Substitutions in a minibinder against the reductase component of p-hydroxyphenylacetate 3-hydroxylase

The starting design was an 82-residue helical minibinder set against the reductase component of p-hydroxyphenylacetate 3-hydroxylase from Pseudomonadota. All complex structures, and the binding effects judged from them, were computed rather than measured.

Target sequence: MSSKTFDTLSFRKALGNFATGVTIITARAEDGSLAGVTANSFSSVSLEPPLVLWSLDRSSPSLATMEKASHFCVNVLSEYQEDLCMRFAKSGDDKFIGIDYGEALGGAPSFEGCLALFECRNVIRHDGGDHVIIVGEVERYTVHEGKPLIFFRGRIGDLASK

Starting binder sequence: MSPLERLREKAKGMGAWEQLEALQDFLEEYLATDDPPEELREEAQEVLDEATYLLITAFDGNSPAVRQEIRELVEWAFEVLG

Structure prediction before any mutation:
């Protein structure tokens, strides 16, 4: 039985009908290398144990660091962080240069002004086709008041009233 | 030379991701500061939405398939807006 093949841009567009928040997933490997990737694939998995997941393209230059790091940080972006969102959505080796960041568990960068932080132990990876599904166990989390940055149909915006 | 023609010349020699980033930046500026006809504005916004979506959902990918998606979008943008 052959698998279906869709036009990739059309399929991405169809998936965009599911509105999401936006995260930046960060990590630091033992060799000191940093990774940070904007992602909208974050999801809860389990309450006991407290698990979350996200997925990363297998061709990403960040994959090695994300797989090697003991921890990663899920930086849930607030409505005021569109510039940070776009910075980490773009390619380049200098994403962390010139910006302020703190240090979460395992040395993972953390950003001020986020709506929430989930500091995760890197637990397991699963095959997700052209992506790797990365599961983390939340060891610490922080929540702040505010409104999320929203991603819907290719637009980054804020939560509409009502 | 129009701003879009300047972008096209500058994009020569850029990798796919650099072209996508440059296009996204250009379109944000274009829609924010220029006053294009409504028809062209709608097309520019559609291209911008798709560029932004690709940036966010590619998860820093660099496969031949991802690069081809980027190239096709950039070509479409120049056809529509040129």
């Amino acid at each position: 039985m052959s698998s279906k093949t869709f036009d990739t841009l059309s399929f991405r567009k169809a998936l965009g009908n599911f509105a999401t928040g936006v995260t930046i997933i960060t990590a630091r490997a033992e060799d000191g290398s940093l990774a940070g990737v904007t992602a909208n694939s974050f999801s809860s998995v389990s309450l006991e144990p407290p698990l979350v997941l996200w997925s990363l393209d297998r061709s990403s230059p960040s994959l090695a660091t994300m797989e090697k790091a003991s921890h990663f940080c899920v930086n849930v972006l607030s409505e005021y962080q569109e510039d940070l969102c776009m910075r980490f959505a773009k390619s380049g080796d200098d994403k962390f240069i010139g910006i302020d960041y703190g240090e979460a568990l395992g040395g993972a960068p953390s950003f001020e002004g986020c709506l929430a932080l989930f500091e995760c132990r890197n637990v397991i990876r699963h095959d997700g086709g052209d992506h790797v599904i990365i599961v983390g166990e939340v060891e610490r989390y922080t929540v702040h008041e505010g409104k999320p940055l929203i991603f819907f149909r290719g637009r980054i915006g804020d939560l509409a009233s009502k | 030379m129009s701003p879009l023609e300047r972008l096209r010349e500058k994009a020569k020699g850029m990798g796919a991701w650099e072209q996508l980033e440059a296009l996204q930046d250009f379109l944000e500026e274009y829609l924010a500061t220029d006053d294009p006809p409504e028809e062209l504005r709608e097309e520019a916004q559609e291209v911008l939405d798709e560029a932004t979506y690709l940036l966010i959902t590619a998860f820093d990918g660099n496969s031949p398939a991802v690069r081809q998606e980027i190239r096709e979008l950039v070509e479409w943008a120049f056809e529509v807006l040129g």

Binder helix 3 formed the middle of the interface, with Y53 and I56 against target F151 and D49 paired with target R155. The following loop placed binder F59 against target A39, L56 and H131. On the flanks, D25 in binder helix 2 formed a salt bridge with target K90, and E69 in helix 4 formed another with target R12.

The first mutant combined Y53Q, L54E and E69W, and its predicted interface was worse than that of the starting design. All three original residues had touched target R12, so disruption around that arginine is plausible, but no reliable pose was obtained to confirm it.

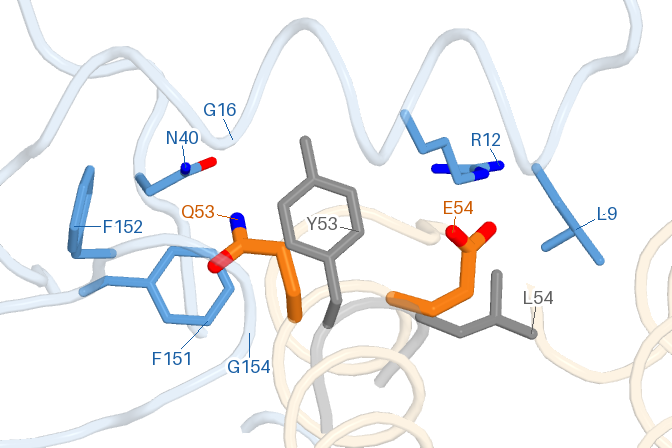
Y53Q and L54E laid onto the starting pose, with old side chains gray, new ones orange and target residues, including R12, G16 and F151, blue. Dashes in these pictures mark polar contacts in a single prediction; a bond that most other predictions lack is treated as absent in the text.

The D25A, L55E and E69K mutant was also predicted to bind worse. It could not be placed with confidence, but it removed the acidic partners of target K90 and R12, along with a leucine that had rested against that lysine.

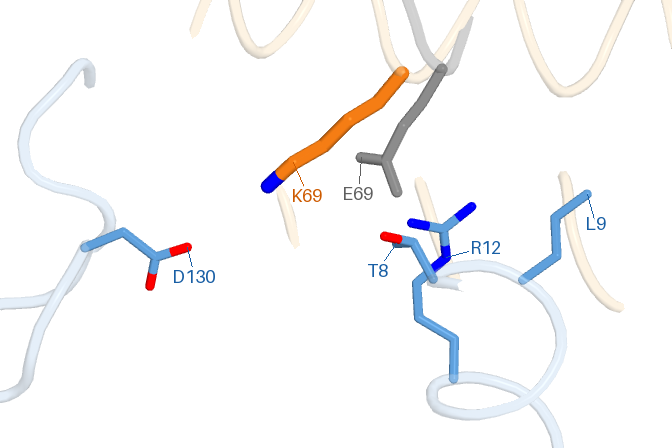
Binder E69K with target T8, L9 and R12.

With D60R, modelled binding stayed about where it was. The loop aspartate had made a salt bridge to target K95 and a hydrogen bond to target S62, whereas arginine only leaned on target S91. Those polar bonds therefore seemed dispensable.

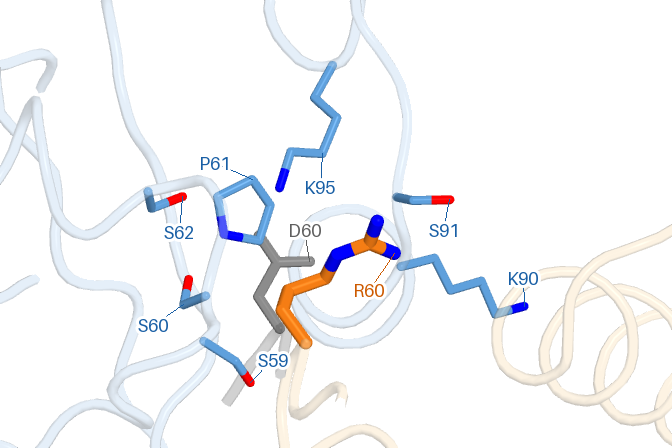
Binder D60R with target S62, S91 and K95.

Q24Y, in helix 2, gave a computed interface roughly equal to the starting one. Tyrosine lay against target M86 and K90, which glutamine had only grazed, but binder L55 and D60 lost contacts with target K90 and K95, respectively, perhaps cancelling the gain.

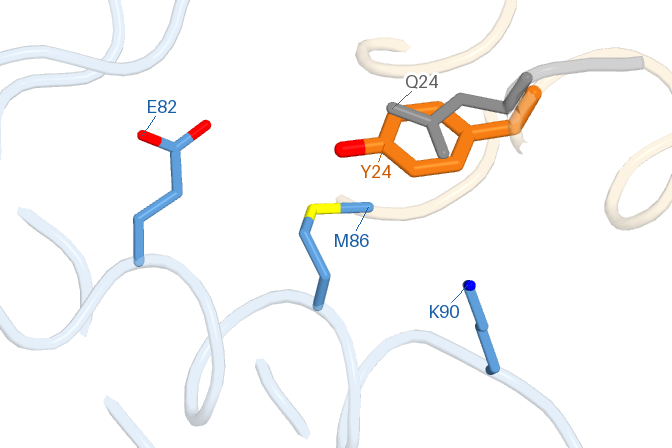
Binder Q24Y with target E82, M86 and K90.

The helix 3 mutant D49T, L54W and L55F was expected to bind worse. It gave up the salt bridge to target R155 and enlarged two leucines beside target R12 and K90. Without a dependable pose, lost charge pairing could not be distinguished from crowding.

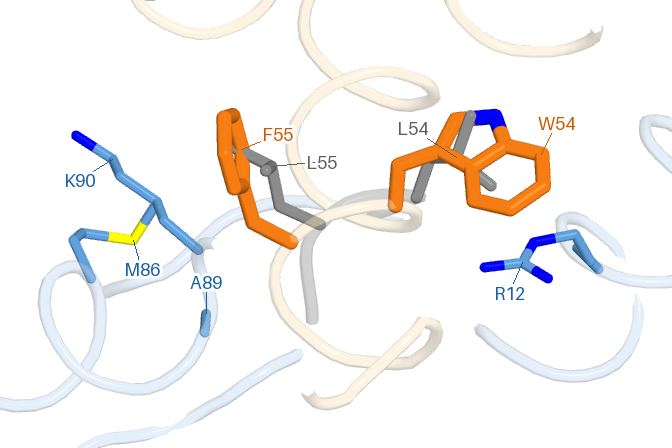
Binder L55F and L54W with target R12, M86 and K90.

With W17Y, D49T and T57Q, predicted binding declined, and placement was again uncertain. Binder W17 had been marginal to the interface, whereas D49 had paired with target R155 and T57 had hydrogen-bonded to target R12, making these two the likelier sources of the loss.

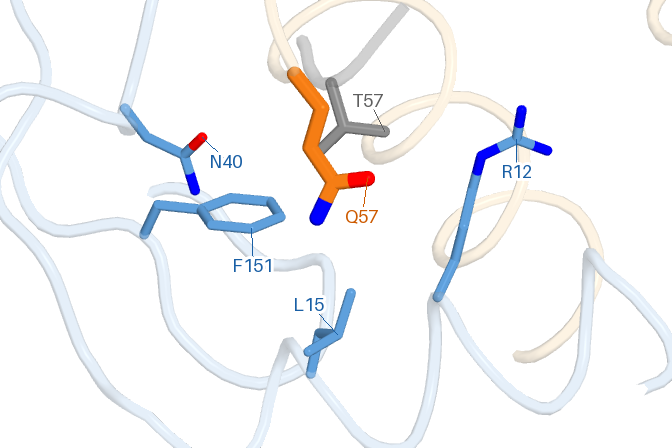
Binder T57Q with target R12, L15, N40 and F151.

The modelled interface of E21S was about as good as the starting one. Serine still touched target K90 but lacked the glutamate's hydrogen bonds to target S91, suggesting that they contributed little.

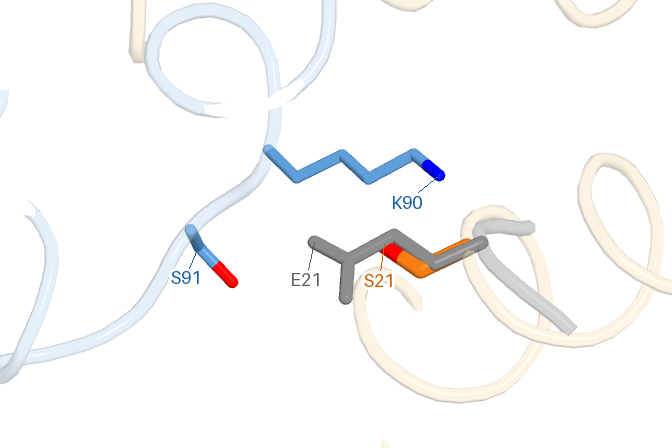
Binder E21S with target K90 and S91.

The F59Q mutant was predicted to bind far better and became the best design so far. Phenylalanine had offered only packing. Glutamine kept contact with target L56, added target V37, and hydrogen-bonded to the backbone of target S55 and D57, while its own backbone bonded to target S60. An amide can both donate and accept hydrogen bonds, which probably suited this strand better than a nonpolar ring. The gain came despite lost backbone bonds from binder Y53 and T57 to the target.

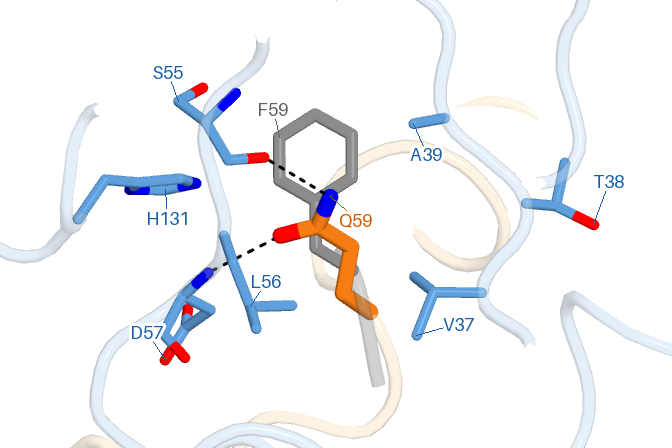
Binder F59Q with target V37, S55, L56 and D57.

When D49Y, A58E and L73T were added to that design, computed binding worsened. Tyrosine touched target R155 without the aspartate's salt bridge, the new glutamate sat near the like charge of target D57, and threonine lost the leucine's contact with target L9. Any of these could have contributed.

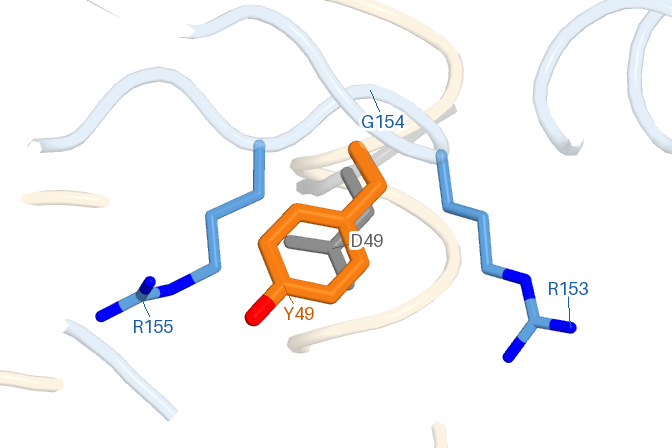
Binder D49Y with target R153, G154 and R155.

E50R, D60N and S63M together gave a predicted interface on a par with the best design so far, which was retained. Arginine turned a salt bridge with target K13 into a like-charge approach, but binder E46 took up that lysine, possibly compensating. Asparagine still touched target P61, and position 63 traded a backbone bond to target S59 for packing against target D130.

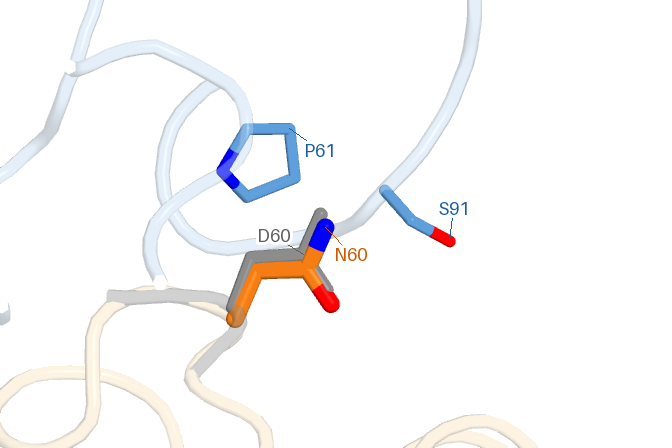
Binder D60N with target P61 and S91.

The D49N, Q59F and G61S mutant was modelled as binding far worse. Serine added hydrogen bonds to target D57 and S59, but asparagine lost the salt bridge to target R155, and phenylalanine lost the bonds to the backbone of target S55 and D57. Given the earlier single substitution, the reversion at position 59 probably mattered considerably.

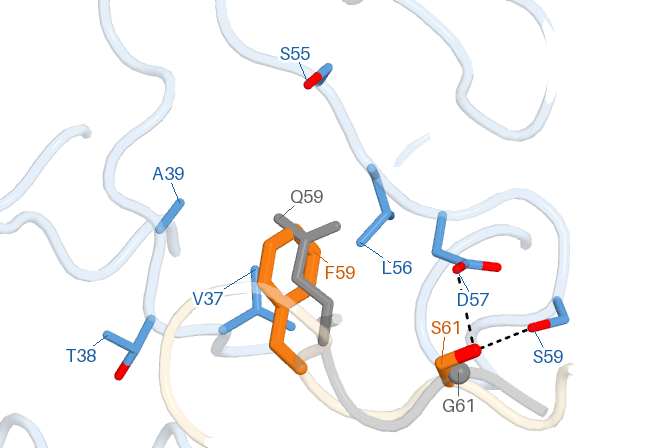
Binder Q59F and G61S with target S55, L56, D57 and S59.

With L73F, in helix 4, predicted binding improved, and the substitution was carried forward alongside F59Q. Both side chains touched target L9, but the broader ring may have covered it more fully. Binder L54 also reached that leucine, and binder Y53 and T57 regained hydrogen bonds to target G16 and R12, respectively.

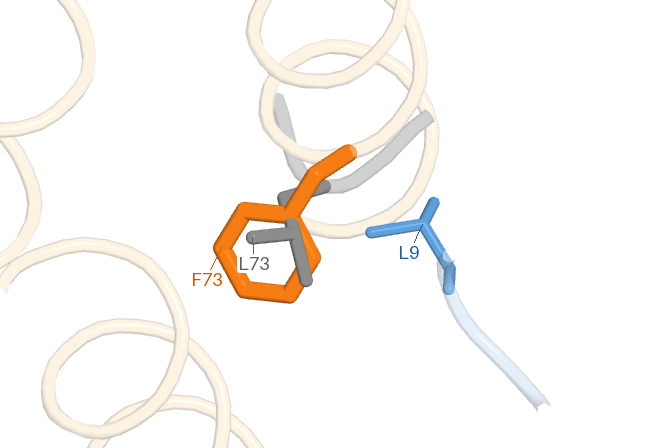
Binder L73F with target L9.

The computed interface for Q59M, S63I and E69V was far worse than that of the best design so far. No trustworthy pose emerged. All three substitutions replaced polar side chains with nonpolar ones, removing both the amide that bonded to the target strand and the acid paired with target R12.

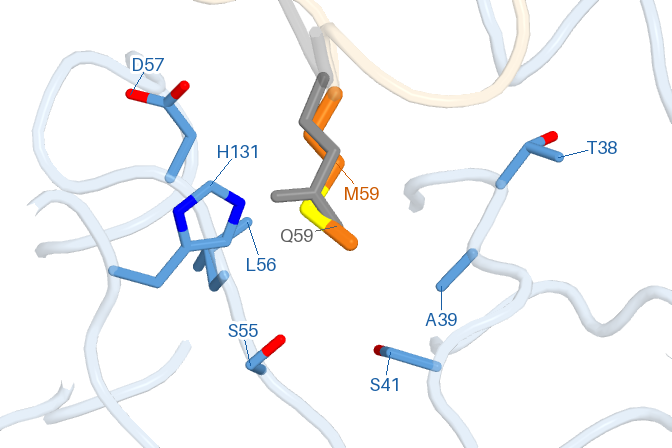
Binder Q59M with target S55, L56, D57 and H131.

The Q68R mutant was expected to bind much as before and was not kept. Neither side chain at this helix 4 position made lasting contact with the target.

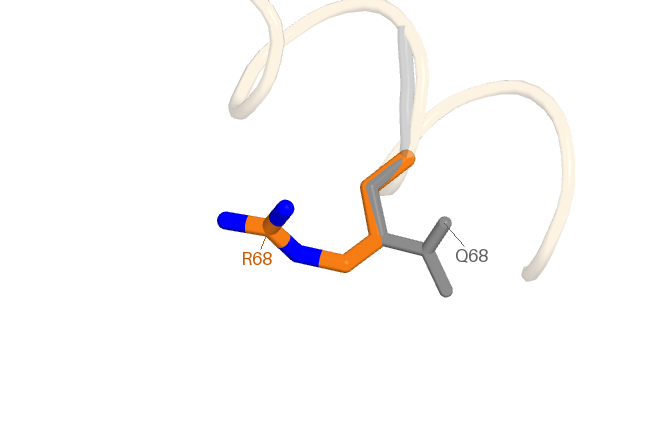
Binder Q68R, with no target residue near enough to be drawn.

With E69V alone, modelled binding became far worse. Glutamate had hydrogen-bonded to target T8, lain against target L9 and formed a salt bridge with target R12, whereas valine merely touched the threonine. The reach and charge of the glutamate thus appeared to anchor helix 4 to this target helix.

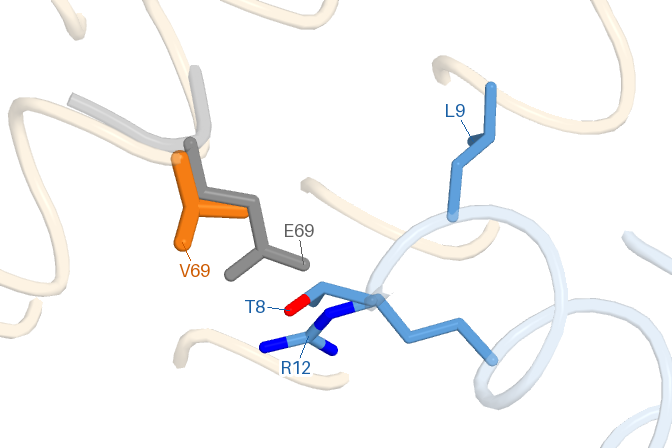
Binder E69V with target T8, L9 and R12.

E28D, Y53A and D60L also gave a far worse predicted interface, with no reliable placement. Alanine removed a ring that had lain against target R12, G16, F151 and G154. This was a plausible cause, since binder position 60 had tolerated other changes and position 28 stayed acidic, but it was not tested alone.

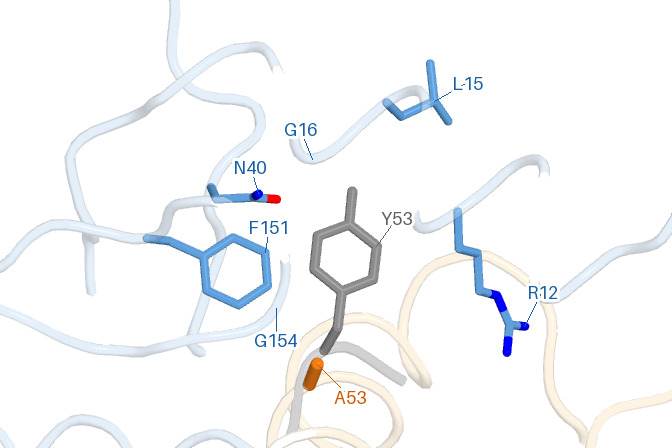
Binder Y53A with target R12, G16, F151 and G154.

The Q24I, Y53Q and N62R mutant was predicted to bind better, and all three substitutions were kept. Binder Q53 retained packing against target R12 and F151, and hydrogen-bonded to the backbone of target R12 and G154 instead of G16. Binder R62 preserved the backbone bonds to target S59 while reaching target P61 and bonding to target S91. Binder I24 only brushed target M86. The credit could not be divided, although Y53Q, also present in the first mutant, was evidently acceptable in this setting.

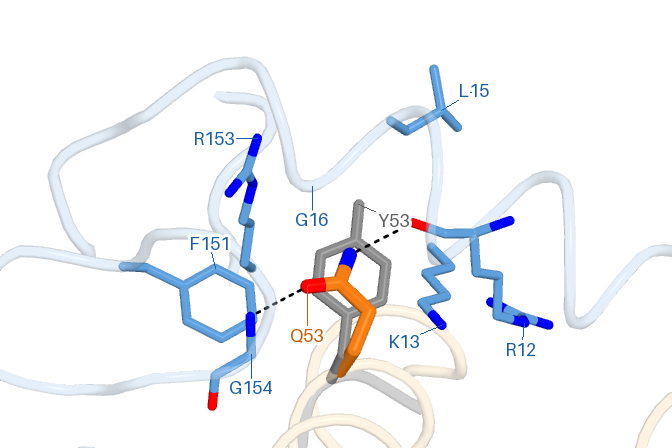
Binder Y53Q with target R12, G16, F151 and G154.

When E21T, T52M and Q53W were added, computed binding weakened. Threonine lost the glutamate's contacts with target S91, and methionine touched target M86 in place of G154 and I156. Tryptophan packed more widely than glutamine but lost the hydrogen bond to target G154, so the extra bulk apparently did not offset the combined losses.

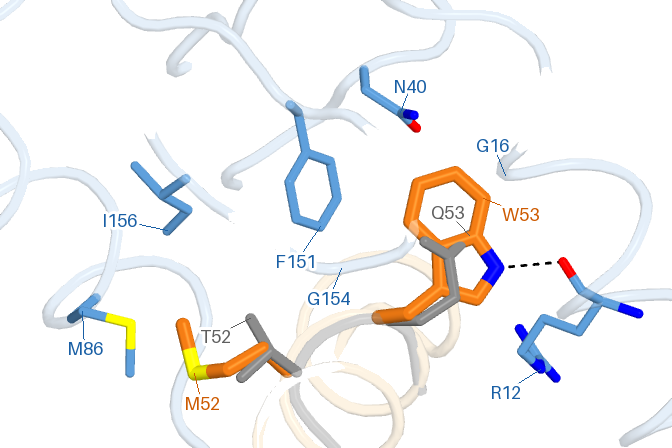
Binder Q53W and T52M with target R12, M86, F151, G154 and I156.

The best design overall carried Q24I, Y53Q, F59Q, N62R and L73F. Its interface was confidently modelled, and it was predicted to bind far better than the starting design.

Final binder sequence: MSPLERLREKAKGMGAWEQLEALIDFLEEYLATDDPPEELREEAQEVLDEATQLLITAQDGRSPAVRQEIREFVEWAFEVLG

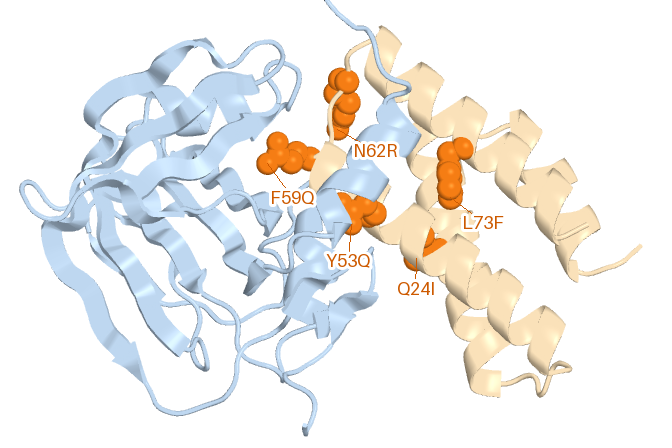
The final complex, with the target pale blue, the binder pale orange and side chains that differ from the start as orange spheres.

The predictions most clearly favored a glutamine at binder position 59, bonding to the backbone of target S55 and D57, and a glutamate at 69, paired with target R12. They also preferred phenylalanine to leucine at 73, against target L9. Combined substitutions gave less direct support for aspartate at 49 facing target R155, glutamine at 53 bridging target R12 and G154, and arginine at 62 reaching target S91. Binder positions 21, 24, 60 and 68 tolerated the single changes tried. The predictions argued against nonpolar side chains at 59 and 69 and, more tentatively, against cutting 53 back to alanine or placing an acid beside target D57.